# Substitutions in a minibinder against a Bacillus SIS domain protein

The binder covers a helical surface of an SIS domain-containing protein from Bacillus sp. T3, where phenylalanines and other hydrophobic side chains lie among charged residues. All structures here are computed, and every binding outcome is inferred from them rather than measured.

Target: MEIIENIPREQIERIVKQISSSRRVVILGFEKHQIQALELQKKILLAGKFCECNTNIFKQMDALDTLTEADMIITISIQGQLLSEEFLLFEKIKRTKGKSLLITFSKPHQHPNLFDEILQCGKIENSAVSSQTLLRLFDVLFH

Starting binder, 77 residues: MPSREEIIASARRDAEELVERFRREGNATREEIFAAFGALLKRYLDLADENGLSPEGPDELLDIALEYARRSLRLLQ

This is the structural model for those sequences.
């Protein structure tokens, strides 16, 4: 799947620049994406940027309360659904300082103005494909 | 039309009743708890929008939903 090749170069450059210019990064991932979120955290830490990664929603909320305009939020949500735990989290992100990025495999038609940047990874087929695609995306962002 | 204070108080009462319902019935799942408080938050955010509630109002509504969701999750141990 060559979905990564279809991501505009300008968008990749914006995201890399935003990570580099941010004081620190908070990564939000749900249990199903915990491994990919931890891998992204590892890459950001290796690049010399302070990065926190939480998958417990209340720890996520606590981390978001500490952010400033100099900080960045990266959310990994394959479906982009807003009907449950994600809805509460997304409403919190809306009220949080910092630049927000959503990495997703679907086009969320609800709340199109929730995030400063939305990176579409294509359509999801299964968890193995989405996991591999995310890992390749992270390699692109840090190469 | 309800005031900011009345809207927030009503949301808190509804949230308290929702926790009490989960405790009484004893069969809620994590997913059901978050869905219920998500729905509560959406109802009150819509009401706040209809009534021109200030930014502090919506923030307080979210805080209520999160606090009472946390209380409900403690019932699951």
């Amino acid at each position: 799947m060559e979905i990564i090749e279809n991501i505009p170069r300008e968008q990749i450059e914006r995201i890399v620049k935003q990570i580099s210019s941010s004081r620190r990064v908070v990564i939000l991932g749900f249990e199903k994406h915990q491994i990919q979120a931890l891998e992204l955290q590892k890459k950001i830490l290796l690049a010399g940027k302070f990065c926190e990664c939480n998958t417990n929603i209340f720890k996520q909320m606590d981390a978001l309360d500490t952010l400033t305009e100099a900080d960045m939020i990266i959310t990994i949500s394959i479906q982009g659904q807003l009907l449950s735990e994600e809805f509460l989290l997304f409403e919190k992100i809306k009220r949080t300082k910092g630049k927000s990025l959503l990495i997703t495999f679907s086009k969320p038609h609800q709340h199109p103005n929730l995030f400063d940047e939305i990176l579409q990874c294509g359509k999801i087929e299964n968890s193995a494909v989405s996991s591999q695609t995310l890992l390749r995306l992270f390699d692109v962002l840090f190469h | 039309m309800p005031s900011r204070e009345e809207i927030i108080a009503s949301a808190r009462r509804d949230a308290e009743e929702l926790v009490e319902r989960f405790r009484r019935e004893g069969n809620a799942t994590r997913e059901e708890i978050f869905a219920a408080f998500g729905a509560l938050l959406k109802r009150y955010l819509d009401l706040a929008d209809e009534n021109g509630l200030s930014p502090e109002g919506p923030d307080e509504l979210l805080d209520i939903a999160l606090e009472y969701a946390r209380r409900s999750l403690r019932l699951l141990q």

On binder helix 2, F34 nestles among target I57, F58, S84, E85 and L88, while R30 pairs with target E85. Binder helix 3 runs from target R95 to F58. Each variant is made from the parent sequence, the best design so far, and compared with it.

## L to I at position 41, L to V at position 62

Do these substitutions improve binding, or are they a liability?

Prediction: They're a liability. Binder L41 lies against target F87, L88 and E91, whereas I41 makes no lasting contact. Binder V62 keeps target K92 but trades E91 for R95. Beta-branched side chains may fit poorly here, despite a new salt bridge from binder D63 to target K92.

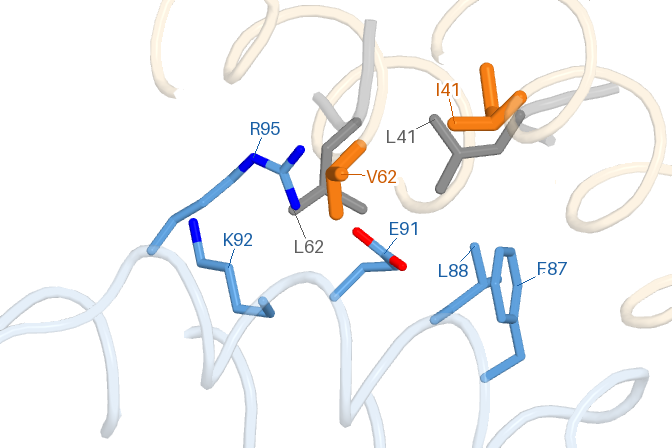
L to I at position 41 and L to V at position 62 (old gray, new orange), with target F87, E91 and K92 (blue). In every panel, a dashed line is a polar contact in that particular model; only those that persist from model to model count as bonds in the text.

## K to R at position 42, L to I at position 66

Might this variant bind more poorly?

Prediction: No; it should bind better, and becomes the parent sequence. Binder R42 still meets target F87, while I66 keeps target M61 and exchanges L88 for F58. Binder A69 also reaches F58, and binder R70 forms a salt bridge with target D62. These gains may outweigh lost packing by binder L45 and D59.

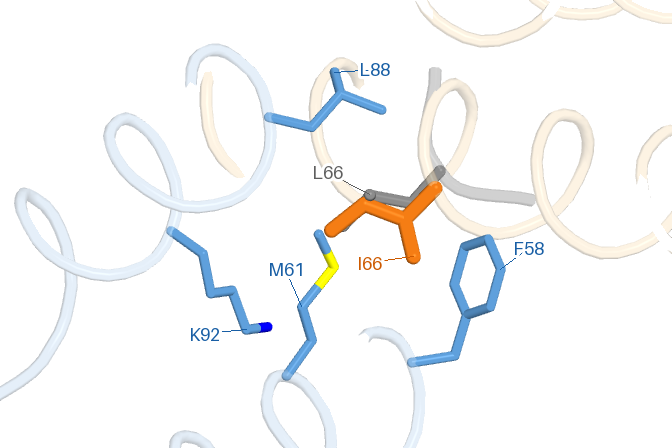
L to I at position 66, with target F58, M61 and L88.

## L to T at position 41, L to Y at position 73

Is this variant worth pursuing?

Prediction: No, worse binding is expected. The smaller, polar T41 loses target E91, although binder Y73 retains target F58. The salt bridge from binder R30 disappears, and binder F34 and I66 lose some packing, suggesting a wider loosening.

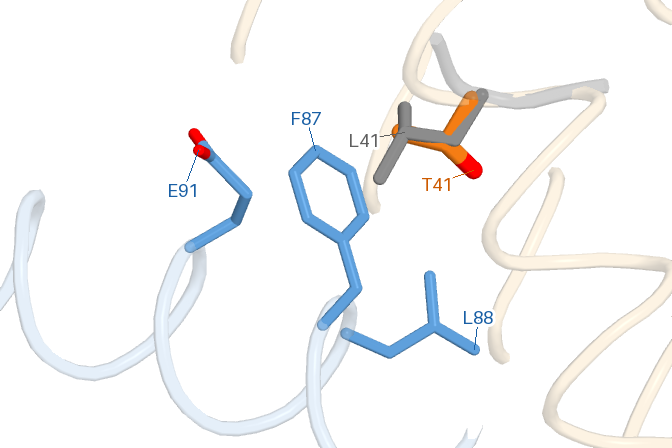
L to T at position 41, with target F87, L88 and E91.

## A to L at position 35, L to E at position 41

Does this pair improve recognition of the target?

Prediction: No, modelled recognition worsens sharply, and no reliable complex emerges. In the parent sequence, the backbone of A35 hydrogen-bonds to target S84. Leucine may crowd that spot, while glutamate would bring negative charge beside target F87, L88 and E91.

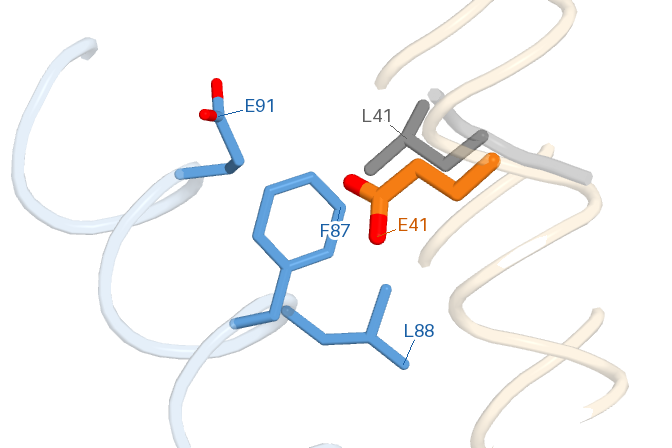
L to E at position 41, overlaid on the parent pose near target F87 and E91.

## F to K at position 34, L to W at position 41

What's the verdict on these substitutions?

Prediction: Unfavourable, with far weaker binding expected. The binder cannot be placed with confidence. Lysine would put a charge where a ring meets target F58 and L88, and tryptophan may overfill the leucine's space.

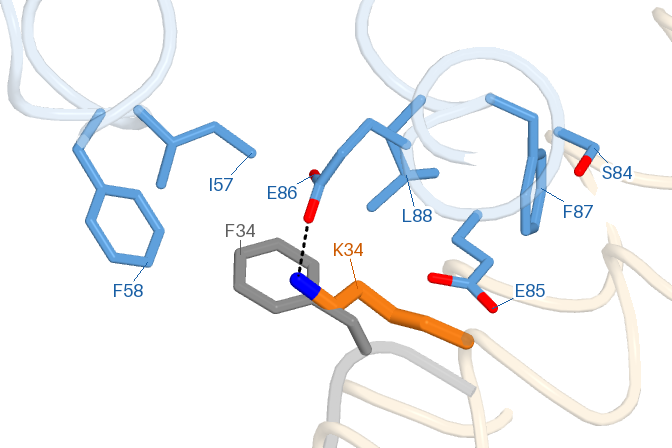
F to K at position 34, with target F58, E85 and L88.

## A to H at position 35, R to W at position 70

Does this pair help binding, or is it a liability?

Prediction: It's a serious liability, leaving the binding mode uncertain. Tryptophan cannot reproduce the arginine's salt bridge to target D62, and histidine may hinder the backbone's approach to target S84.

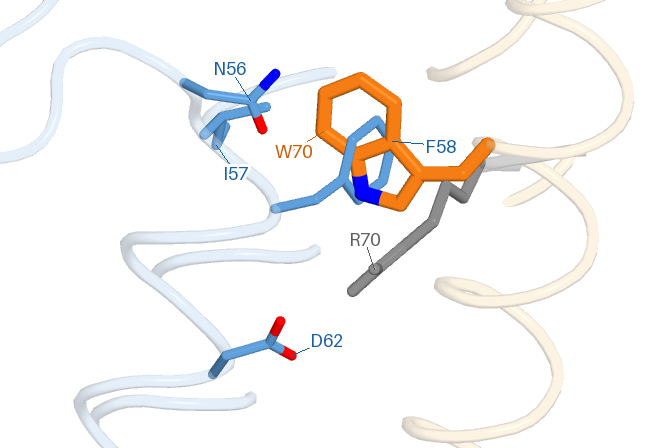
R to W at position 70, overlaid on the parent pose near target F58 and D62.

## R to Q at position 42, A to L at position 65

Should poorer binding be expected from this variant?

Prediction: Yes, much poorer, with no dependable pose to explain why. Binder R42 rests on target F87, and binder A65 only grazes target L88. Glutamine may cover the ring less well, or leucine may lack room.

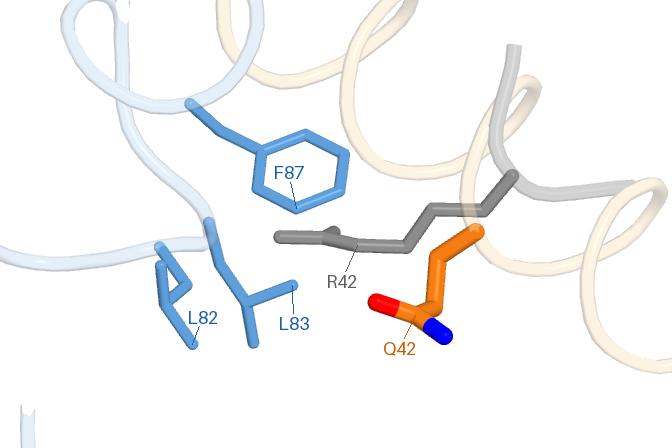
R to Q at position 42, with target L82, L83 and F87.

## F to Y at position 34, A to R at position 35

Is this pair worth pursuing for binding?

Prediction: No, it should bind far worse. Binder Y34 touches target I57 and F58 but gives up S84, E85 and L88. Binder R35 swaps the backbone hydrogen bond for a salt bridge to target E85, which apparently cannot compensate.

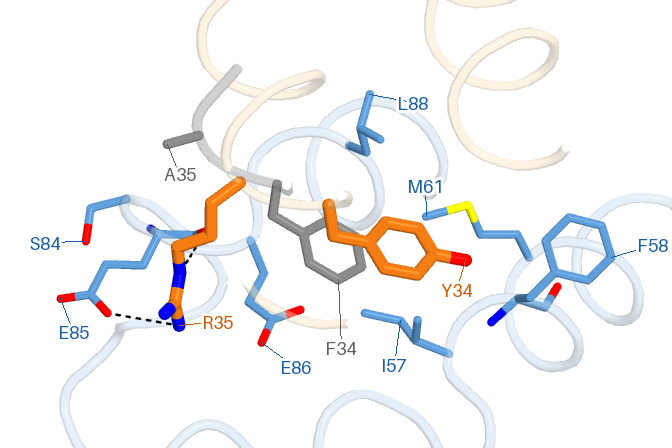
F to Y at position 34 and A to R at position 35, with target F58, S84 and E85.

## A to Q at position 35, R to E at position 42

Do these substitutions confer better recognition?

Prediction: No, computed recognition worsens. Binder Q35 merely brushes target S84, without the hydrogen bond, while binder E42 still lies on target F87. The lost bond, the reversed charge or both could be responsible.

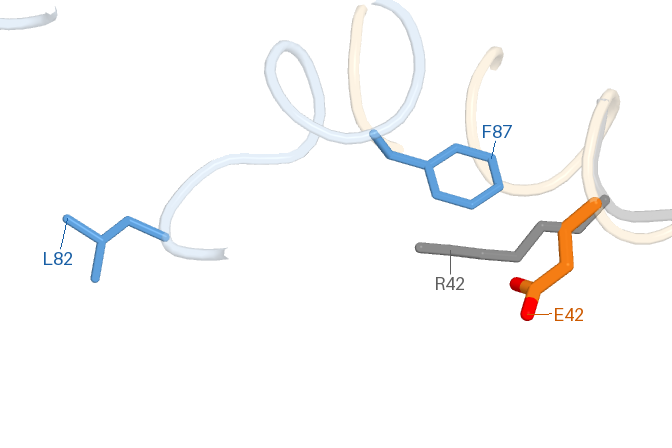
R to E at position 42, with target L82 and F87.

## R to E at position 42, R to Q at position 70

What's the verdict on replacing both arginines?

Prediction: Unfavourable, with much weaker binding expected and no trustworthy pose. Glutamine cannot form a salt bridge with target D62, and a more negative binder may suit this partly acidic surface poorly.

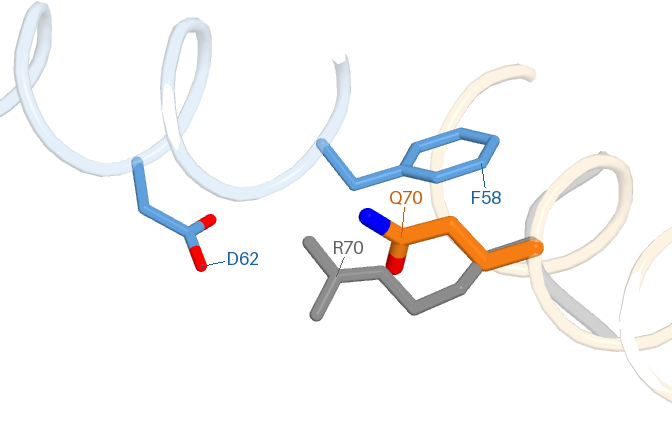
R to Q at position 70, overlaid on the parent pose near target F58 and D62.

## L to F at position 41, R to Y at position 42

Are these aromatics an improvement or a liability?

Prediction: They're a major liability. Binder F41 keeps only target E91, losing F87 and L88. Binder Y42 covers target F87 and hydrogen-bonds to E91, yet that seemingly cannot replace the leucine's fit.

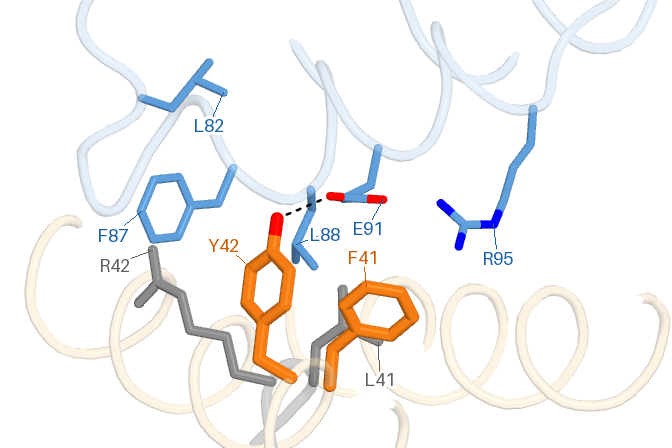
L to F at position 41 and R to Y at position 42, with target F87, L88 and E91.

## D to Y at position 59, D to Y at position 63

Might this variant bind the target less well?

Prediction: Yes, far poorer binding is expected, and its placement is unresolved. Binder D59 pairs with target R95, and binder D63 sits near target K92. Tyrosines would remove negative charge that probably complements this basic edge.

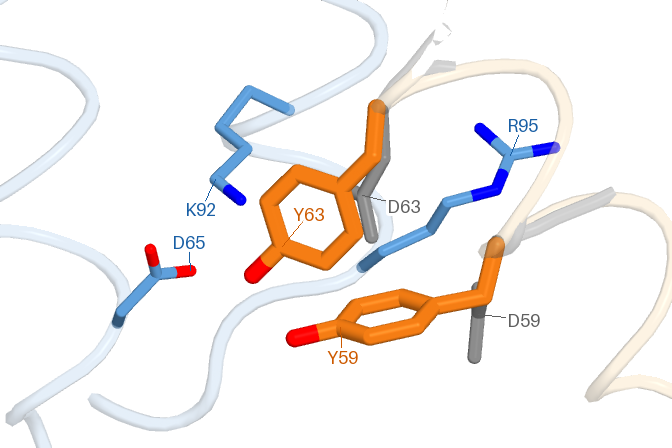
D to Y at positions 59 and 63, overlaid on the parent pose near target K92 and R95.

## F to I at position 34, L to W at position 62

Does this variant merit pursuing?

Prediction: No, it should bind much worse, and no convincing complex forms. Isoleucine may not span the phenylalanine's site, while tryptophan may be too bulky where binder L62 meets target E91 and K92.

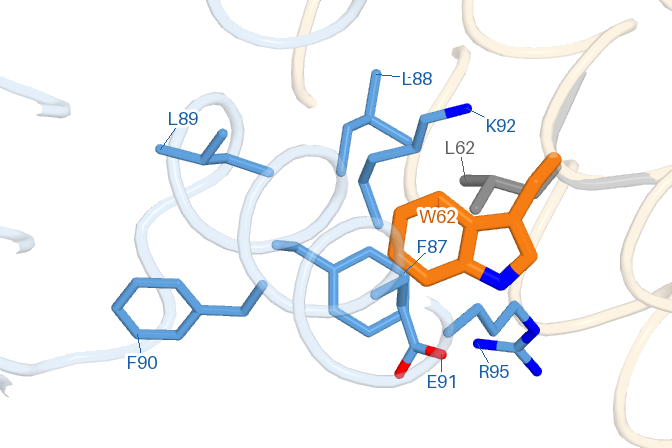
L to W at position 62, overlaid on the parent pose near target E91 and K92.

## F to Y at position 34, R to Q at position 70

Does recognition improve with this pair?

Prediction: No, modelled recognition falls steeply, with no well-defined pose. Tyrosine adds a hydroxyl to a closely packed ring, and glutamine removes the charge facing target D62. Either could unsettle the region around target F58.

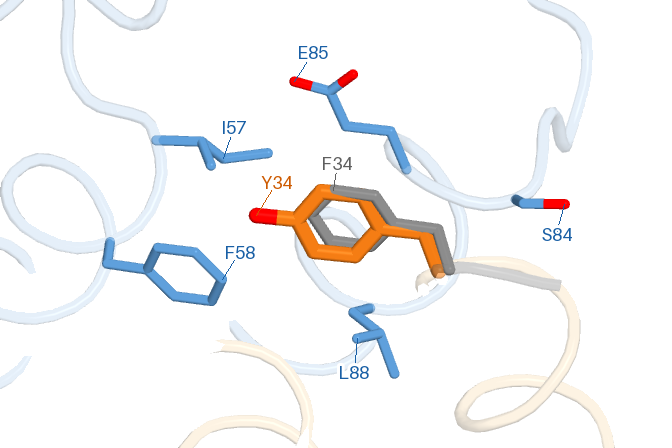
F to Y at position 34, overlaid on the parent pose near target F58 and L88.

## F to Y at position 34, R to E at position 42

What's the verdict on this combination?

Prediction: Unfavourable; binding should be far weaker. Binder E42 keeps target F87, but binder Y34 again leaves target S84, E85 and L88, and binder R30 loses its salt bridge. The repeated shift suggests that the hydroxyl fits badly, and added packing by binder L45 brings no rescue.

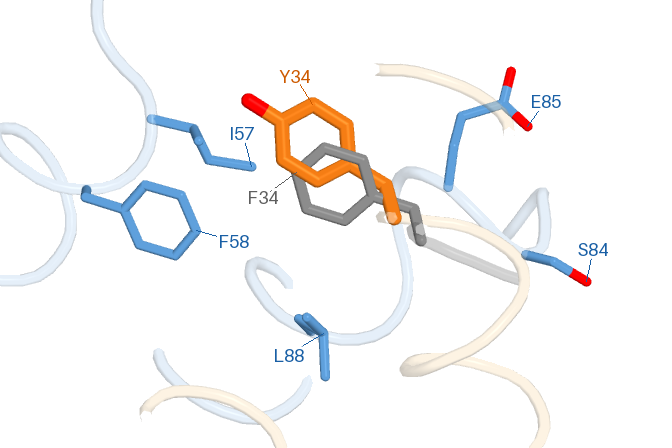
F to Y at position 34, with target I57, F58 and E85.

## G to E at position 52, L to I at position 73

Does this pair improve binding, or is it a liability?

Prediction: It improves computed binding and becomes the parent sequence. Binder I73 rests on target F58 as leucine does, and binder position 52, in a loop, makes no persistent target contact before or after. The contacts don't explain the gain.

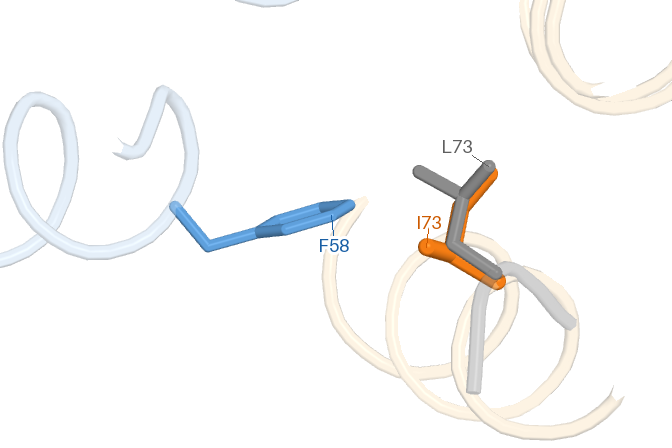
L to I at position 73, with target F58.

## F to I at position 37, D to E at position 63

Might this variant be expected to bind more poorly?

Prediction: No; binding should be similar, so the parent sequence stays. Binder position 37 still only skims target L88. Binder E63 gains a salt bridge to target K92 but approaches the like-charged target D65, and binder L41 and I66 lose some packing. These effects may cancel.

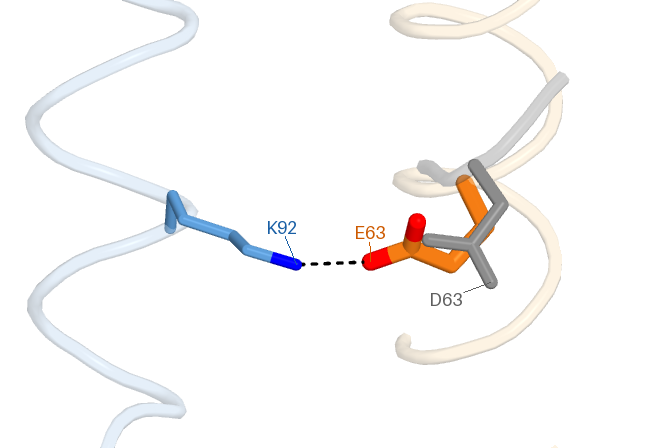
D to E at position 63, with target K92.

## F to E at position 34, G to F at position 38

Is this variant worth taking further?

Prediction: No, far worse binding is expected, without a credible docked arrangement. Glutamate would replace aromatic packing with a negative charge near target E85. Binder G38 lightly touches target F87 and L88, where a ring may clash.

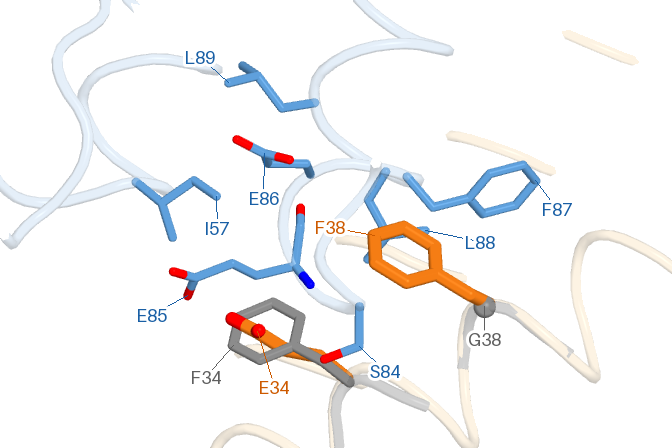
F to E at position 34 and G to F at position 38, overlaid on the parent pose near target E85, F87 and L88.

## The resulting design

The best design overall carries K to R at position 42, G to E at position 52, and L to I at positions 66 and 73. It is predicted to bind better than the start, with a confidently modelled interface.

Final binder: MPSREEIIASARRDAEELVERFRREGNATREEIFAAFGALLRRYLDLADENELSPEGPDELLDIAIEYARRSIRLLQ

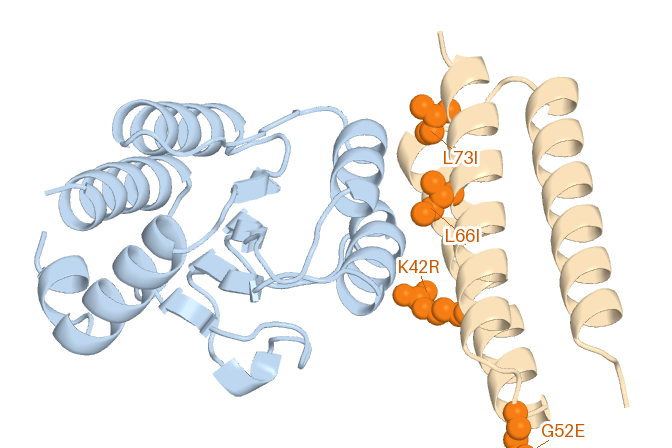
The final complex, with the target pale blue, the binder pale orange and substituted side chains as orange spheres.

## What does this target want from a binder?

The predictions favour a closely fitted hydrophobic centre. On binder helix 2, that means phenylalanine at 34 spanning target F58 and L88, leucine at 41 against target F87, L88 and E91, and arginine at 42 over F87. On helix 3, binder I66, A69 and I73 gather around target F58, while binder L62 meets target E91 and K92. Complementary charges surround this centre: binder R30, D59 and R70 pair with target E85, R95 and D62, respectively.

The predictions also favour keeping binder position 35 small, and disfavour replacing binder F34 or L41, even conservatively, or removing the charges at 59 and 70. Because substitutions always come in pairs here, each single-position preference remains an inference.